# Mutating a minibinder against a putative tautomerase

The target is a putative tautomerase from Gammaproteobacteria.

Target sequence: MPHVLIKHFPSHISREDKERIANKIANVISSGFDCPDEVVSVSMQDVEQELWNKDVYQPDIEDRQDILVKKPNY

Starting binder sequence: DKKKISYSGIEVDFSGKDDDDDSEEIKKALELLFEIARLIIEDLGDPQAMLIEFIFDDEDRKFEVDFNIYFDPEDGKLHIDVSVSS

Computed backbone of the complex, before any changes:
Amino acid sequence: MPHVLIKHFPSHISREDKERIANKIANVISSGFDCPDEVVSVSMQDVEQELWNKDVYQPDIEDRQDILVKKPNY
Amino acid sequence: DKKKISYSGIEVDFSGKDDDDDSEEIKKALELLFEIARLIIEDLGDPQAMLIEFIFDDEDRKFEVDFNIYFDPEDGKLHIDVSVSS
């Protein structure tokens, strides 16, 4: 089952805009994999900039160093 | 082994194992995530930092593709670091 999680810095993105973008994302996935839209989930998570290194960089960058070619500048 | 893809001032760096397992699902996911990143940027503008995690999991196949998107002030471009795991 396809699942998309988007982590980003807090912004003034309205709930209406998040829902609109999430629906577009789900349609891209369901059309590309030729699956029902109902099996696609999309989550958008605000992550504070102070927590970015702890919640994003460490679990996704440090634990996967064997495949990382270029380190991010944040 | 490092490949770059440019789209409207965005550089994409692919990092990952390039072996005989060139799954069509992984290639499809890469294309779709690039499209998703484009949709977000067109609607919401360039992000300072964003991670897009795509998880495909069924009984026979599990893989994850991550797009780590960030703005590099040194070159003034948006960069995408791509990771694939299965």

Every structure and binding outcome here comes from computation rather than measurement.

## Candidate 1: L39→I, A49→P

I'd call L39→I with A49→P neutral for predicted binding. On the binder's helix, isoleucine meets target K24 just as leucine does. On its third strand, proline keeps target F9 but loses W52. Both mutations keep a similar size and nonpolar character, which may be why they are tolerated. The starting design remains the incumbent, the best so far.

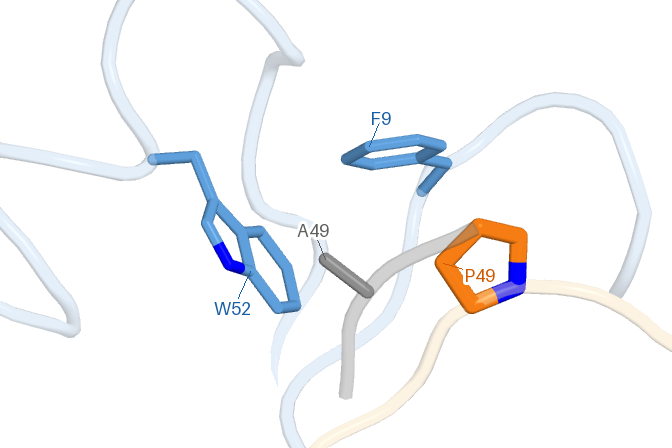
A49→P beside target F9 and W52, with the old side chain gray, the new one orange and target residues blue. In every panel, a dashed line is a polar contact in that particular model; the text counts only contacts that most of the models share.

## Candidate 2: A29→F, I36→W, A49→L, D72→Q

For A29→F, I36→W, A49→L and D72→Q together, predicted binding is far lower. No reliable pose emerges. In the incumbent, binder I36 nestles against target I25, V28 and I29, while binder A29 and A49 lie by target aromatic rings. Enlarging all three plausibly crowds the interface, though no single mutation can be blamed.

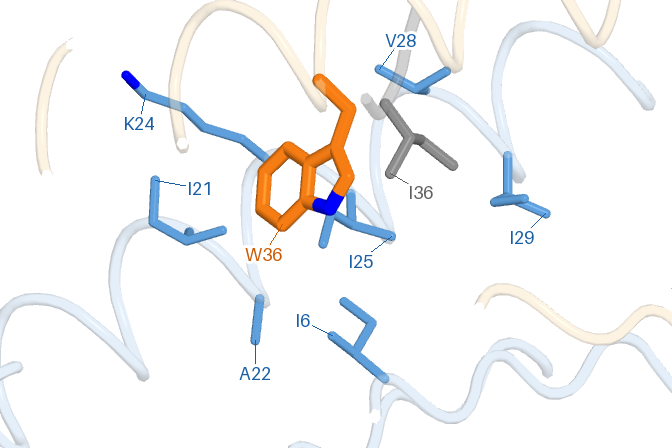
I36→W laid onto the earlier pose, among target residues including I25, V28 and I29.

## Candidate 3: I40→L, F56→M

The change is I40→L with F56→M, and the binder's predicted hold is tighter. Binder I40 only grazes target I6, I21 and I25, whereas leucine settles against I6 and I25. Binder M56 keeps the contact with target F33 and adds P2. Leucine's different branching and methionine's flexibility may fit these nonpolar surfaces better, but their contributions cannot be separated. Both mutations pass into the new incumbent.

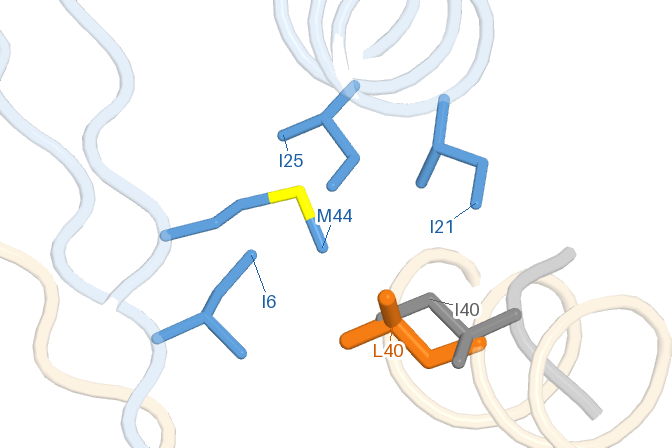
I40→L with target I6, I21, I25 and M44.

## Candidate 4: L32→F, A49→K, F54→Q, R61→K

Were the binder to take on L32→F, A49→K, F54→Q and R61→K, the expected result would be a large loss of binding. The pose is too uncertain to read. In the incumbent, binder L32 and F54 both cover target I29 and F33, so a bulkier ring at 32 and a polar amide at 54 could spoil the same hydrophobic cluster.

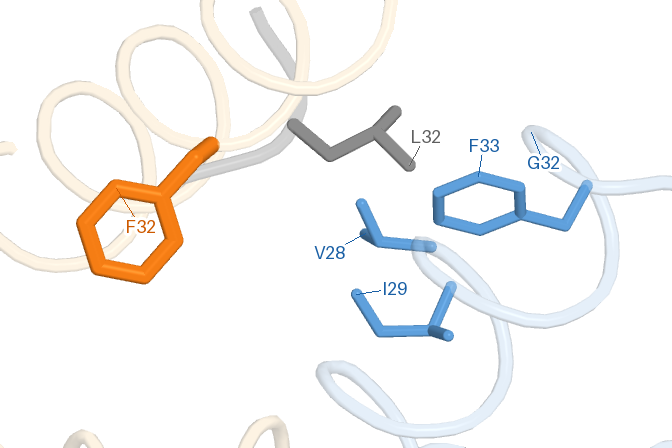
L32→F laid onto the earlier pose, with target V28, I29, G32 and F33.

## Candidate 5: L40→I, L44→E, A49→W, M56→I

The variant with L40→I, L44→E, A49→W and M56→I is predicted to lower affinity sharply. It yields no trustworthy complex. Besides altering both recently adopted residues, it puts a charge where binder L44 touches target I13. Burying a carboxylate without a partner is costly, and may be part of the trouble.

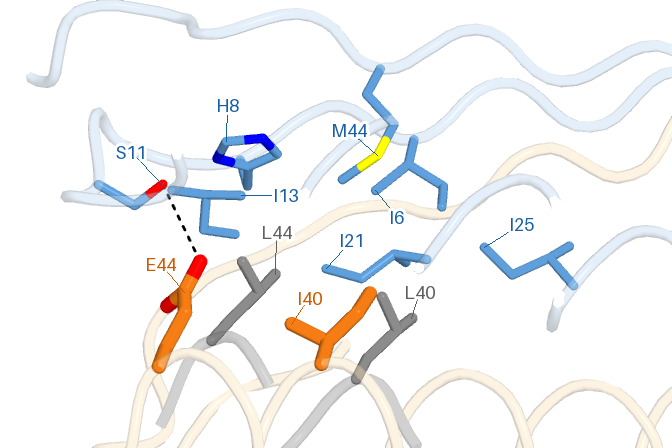
L44→E and L40→I among target residues including I6, I13 and I25.

## Candidate 6: K28→W, I36→W, E53→I, I55→H

I'd call K28→W, I36→W, E53→I and I55→H a losing combination for predicted binding. Binder positions 53 and 55 keep their backbone hydrogen bonds to target L5 and H3, although 53 loses its side-chain contact with L5. Binder W36 trades target V28 for V4, and binder L40 comes away from target I25. The strand pairing survives, so disturbed helix packing is a plausible cause.

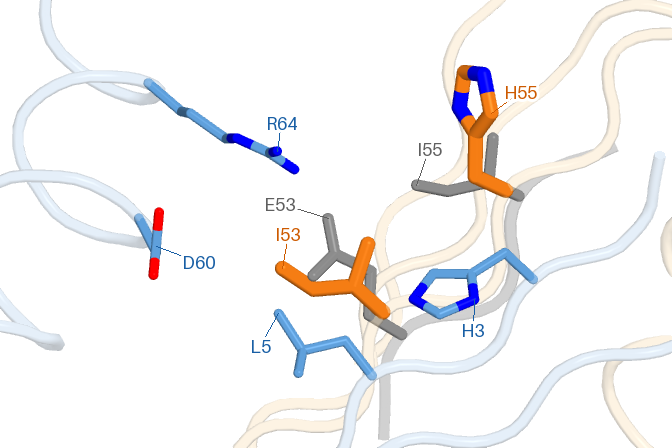
E53→I and I55→H with target H3, L5, D60 and R64.

## Candidate 7: L40→R, F54→L

For L40→R with F54→L, computed binding is much lower. The binder cannot be placed with confidence. Arginine brings a charge to where binder L40 meets target I6 and I25, while leucine removes the ring lying against target P2, I29 and F33. Either could undermine the hydrophobic center of the interface.

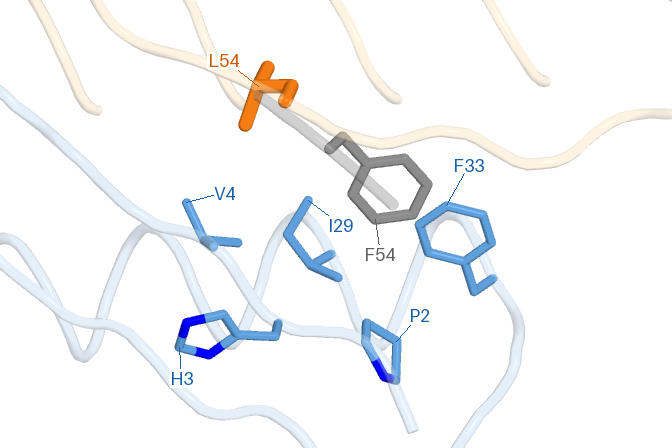
F54→L with target P2, H3, V4, I29 and F33.

## Candidate 8: D43→M, E53→D

With D43→M and E53→D, the modelled hold is neither tighter nor looser. Binder M43 gives up salt bridges to target R20 and K24 but lies against I21 and K24. Binder D53 keeps only the backbone bond to target L5. Salt bridges exposed to water often contribute little, which may apply here. The incumbent stays.

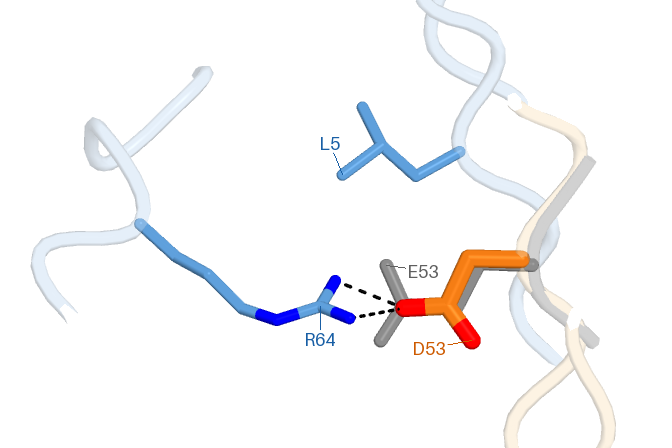
E53→D with target L5 and R64.

## Candidate 9: I36→H, L40→P, L44→E, I52→V

Adopting I36→H, L40→P, L44→E and I52→V would bring a large predicted loss of binding. There is no dependable pose to inspect. The incumbent's I36, L40 and L44 form a nonpolar stripe facing target residues that include I6, I13 and I25. Histidine and glutamate make that stripe polar, and proline probably distorts the helix carrying it.

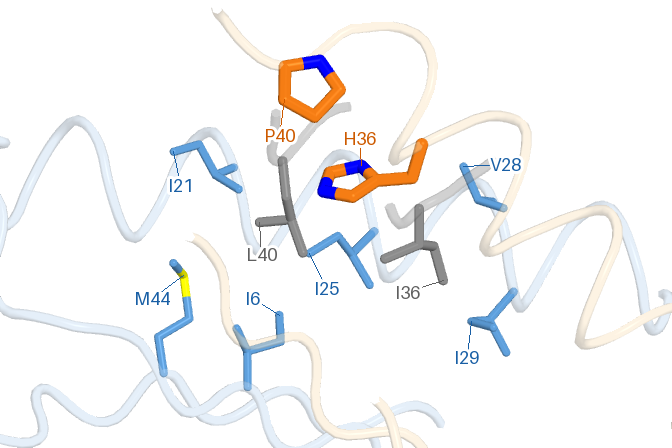
I36→H and L40→P laid onto the earlier pose, near target I6, I25, V28 and I29.

## Candidate 10: L51→F, D57→E

The variant with L51→F and D57→E is predicted to preserve affinity. Binder F51 retains target K7 and V56 and also reaches W52, D60 and I61. Binder E57 keeps the backbone bond to target M1. A wider footprint evidently does not guarantee a gain, and the contacts do not say why. The incumbent is unchanged.

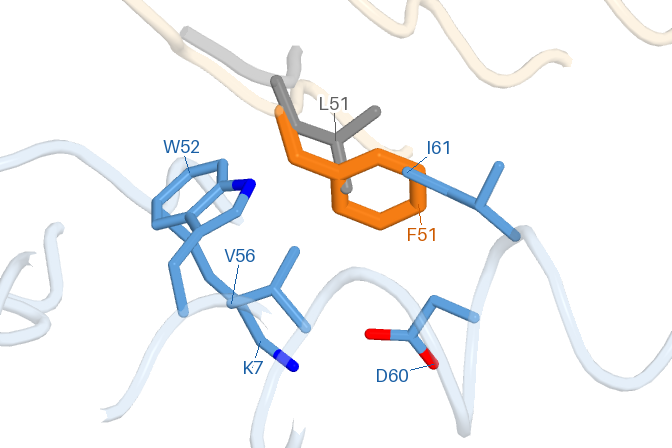
L51→F with target K7, W52, V56, D60 and I61.

## Candidate 11: E25→D, K28→L, D43→A, I52→V

I'd call E25→D, K28→L, D43→A and I52→V neutral for modelled binding. Binder D25 and V52 sit more firmly against target F33 and I6, respectively, while binder L28 loses target G32. Binder A43 still touches target I21 without the salt bridges, again suggesting that those are dispensable. The candidate is not carried forward.

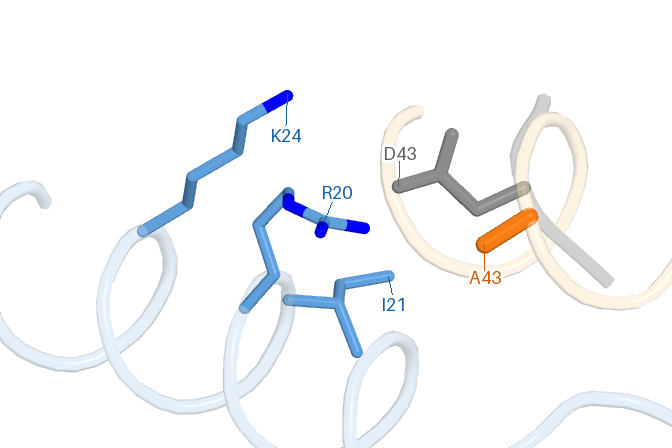
D43→A with target R20, I21 and K24.

## Candidate 12: L32→Y, A49→F

For L32→Y with A49→F, expected binding is lower. Binder Y32 keeps target V28, G32 and F33 but loses I29, and binder K28 slips off target G32. Binder F49 reaches only target F9 and W52, as alanine already does. The added bulk seems to buy nothing while loosening the helix's fit.

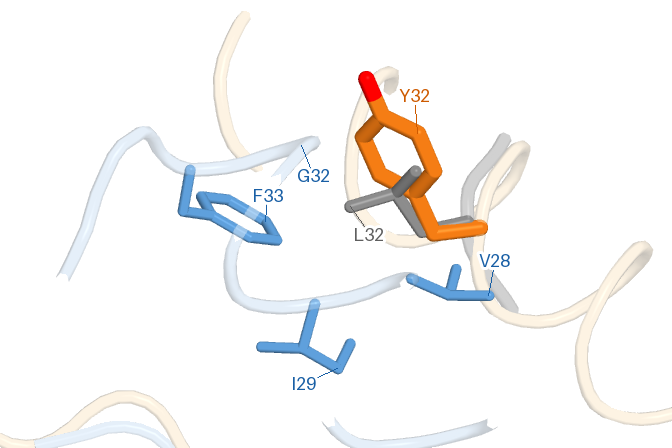
L32→Y with target V28, I29, G32 and F33.

## Candidate 13: I36→V, L51→F, E53→R, D81→I

The change is I36→V, L51→F, E53→R and D81→I, and the predicted hold is tighter. Binder R53 keeps the backbone bond to target L5 and gains both a salt bridge to target D60 and a hydrogen bond to its backbone, despite the like charge of target R64 nearby. Binder F51 spreads across target L5, K7, W52, V56, D60 and I61. The smaller binder V36 retains only target I25, and binder I81 makes no lasting contact.

Since F51 brings no gain in candidate 10, arginine is a tempting explanation, but nothing isolates it. All four mutations enter the new incumbent.

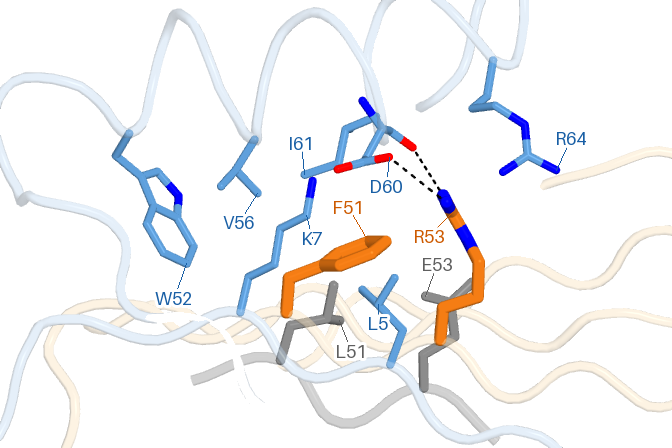
L51→F and E53→R with target L5, K7, W52, V56, D60, I61 and R64.

## Candidate 14: S15→E, D43→E

Were the binder to take on S15→E and D43→E, predicted binding would be essentially unchanged. Binder E43 reproduces aspartate's contact with target I21 and its salt bridge to K24, as suits a swap that conserves charge. Binder position 15 merely brushes target R64 in place of Q65. The incumbent stands.

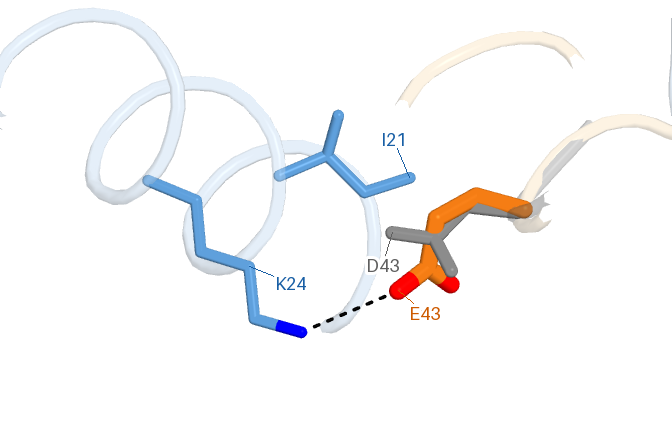
D43→E with target I21 and K24.

## Candidate 15: F51→Y, D58→P, D75→L, H79→E

The variant with F51→Y, D58→P, D75→L and H79→E is computed to lower affinity. Binder Y51 loses target L5 and I61, and binder R53 loses its hydrogen bond to the backbone of target D60. The other mutated positions have little or no target contact. Tyrosine's hydroxyl may displace the ring, although effects on the binder's own fold remain possible.

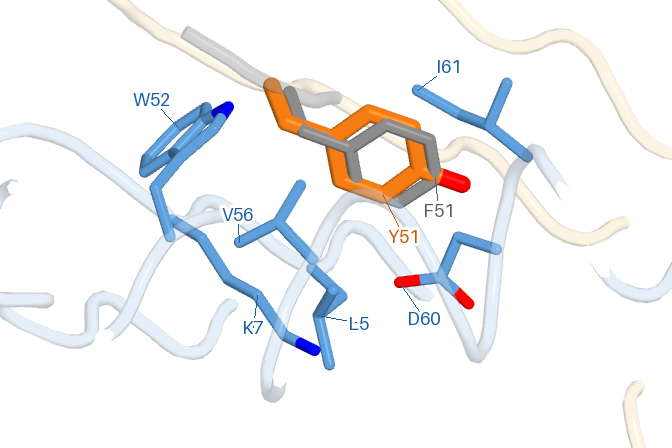
F51→Y with target L5, K7, W52, V56, D60 and I61.

## Candidate 16: L39→F, F54→W

I'd call L39→F with F54→W a loser for predicted binding. Binder F39 adds target I25 to K24, and binder W54 exchanges target P2 for V4. Elsewhere, binder L32 loses target I29, binder F51 loses target L5, and binder K28 loses its hydrogen bond to target G32. The larger rings may make their contacts at the expense of existing ones.

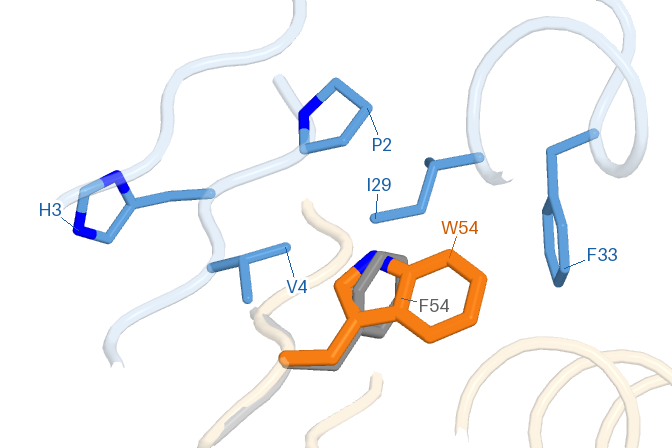
F54→W with target P2, H3, V4, I29 and F33.

## Candidate 17: S15→I, L32→Y, L39→M, Y70→A

For S15→I, L32→Y, L39→M and Y70→A, modelled binding is lower. Binder Y32 loses target I29 and F33, and binder A70 no longer reaches target Y74. New contacts from binder I15 to target L68, and from binder M39 to target I25 and V28, apparently do not compensate. As in candidate 12, tyrosine seems a poorer fit than leucine at 32.

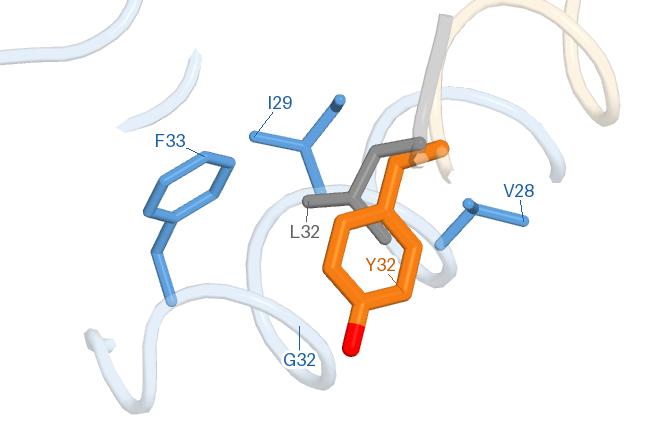
L32→Y beside target V28, I29, G32 and F33.

## Candidate 18: G16→S, A29→N

With G16→S and A29→N, the computed hold is looser. Binder N29 presses against target F33, which alanine only skims. Meanwhile, binder K28 loses target F33 and its hydrogen bond to G32, and binder L32 loses target I29. Asparagine may wedge these surfaces apart. Binder position 16 stays off the target, though replacing glycine could strain its loop.

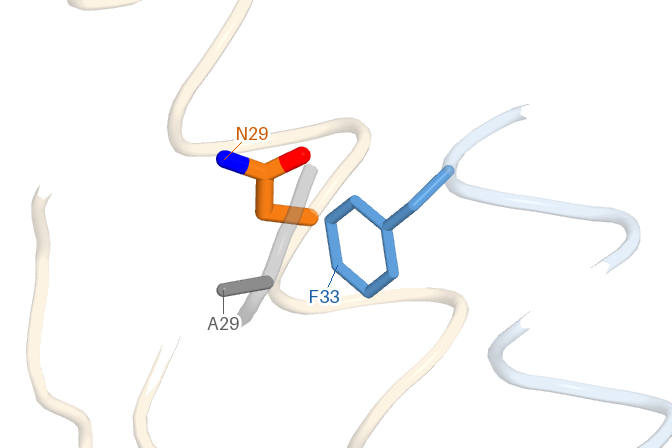
A29→N beside target F33.

## Candidate 19: K4→Y, V36→G, R53→S, S85→D

Taking on K4→Y, V36→G, R53→S and S85→D would cause a large predicted loss of binding. The pose shifts. Binder G36 loses target I25, binder S53 keeps the backbone bond to target L5 but forfeits D60, and binder F51 loses target L5 and D60. Binder Y4 and D85 make no steady contact. Stripping side chains from both helix and strand probably weakens two supports at once.

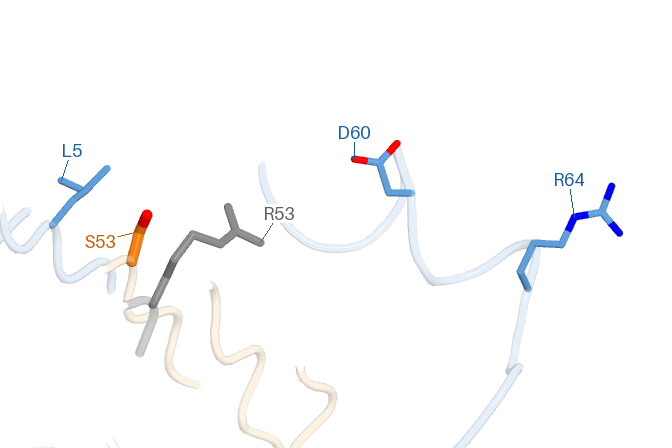
R53→S with target L5, D60 and R64.

## The resulting design

The best design is candidate 13, which differs from the start by I36→V, I40→L, L51→F, E53→R, F56→M and D81→I. It is predicted to bind better than the starting design, and its interface is modelled with moderate confidence.

Final binder sequence: DKKKISYSGIEVDFSGKDDDDDSEEIKKALELLFEVARLLIEDLGDPQAMFIRFIMDDEDRKFEVDFNIYFDPEDGKLHIIVSVSS

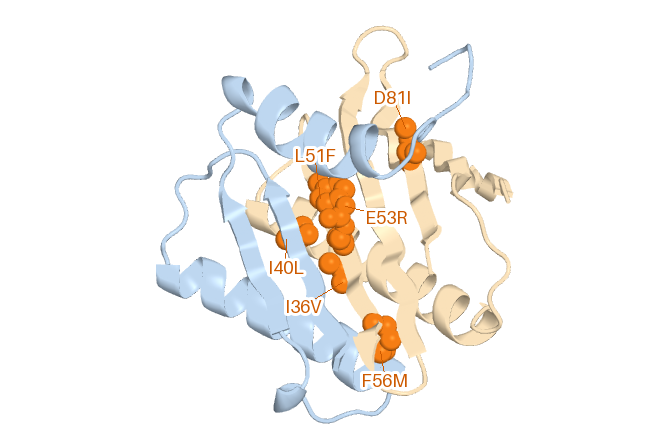
The whole final complex, with the target pale blue, the binder pale orange and side chains that differ from the start as orange spheres.

## What this target wants from a binder

The predictions favor a helix with moderately sized aliphatic side chains. Binder L32 covers target V28, I29, G32 and F33, valine or isoleucine at 36 meets target I25, binder L40 meets target I6 and I25, and binder L44 meets target I13. Binder position 43 is permissive, accepting aspartate, glutamate, methionine or alanine.

They also favor a strand whose positions 51, 53, 55 and 57 pair with the backbone of target K7, L5, H3 and M1. Its preferred side chains are phenylalanine at 51 near target W52 and I61, arginine at 53 facing target D60, and phenylalanine at 54 with methionine at 56 over target P2 and F33.

Because mutations arrive in groups, the cautions are inferences. The predictions disfavor aromatic rings at binder position 32, tryptophan, histidine or glycine at 36, charge at 40 or 44, proline within the helix, larger residues at 29, bulky ones at 49, and replacing binder F54. Overall, they favor side chains that fill the available space without dislodging their neighbors.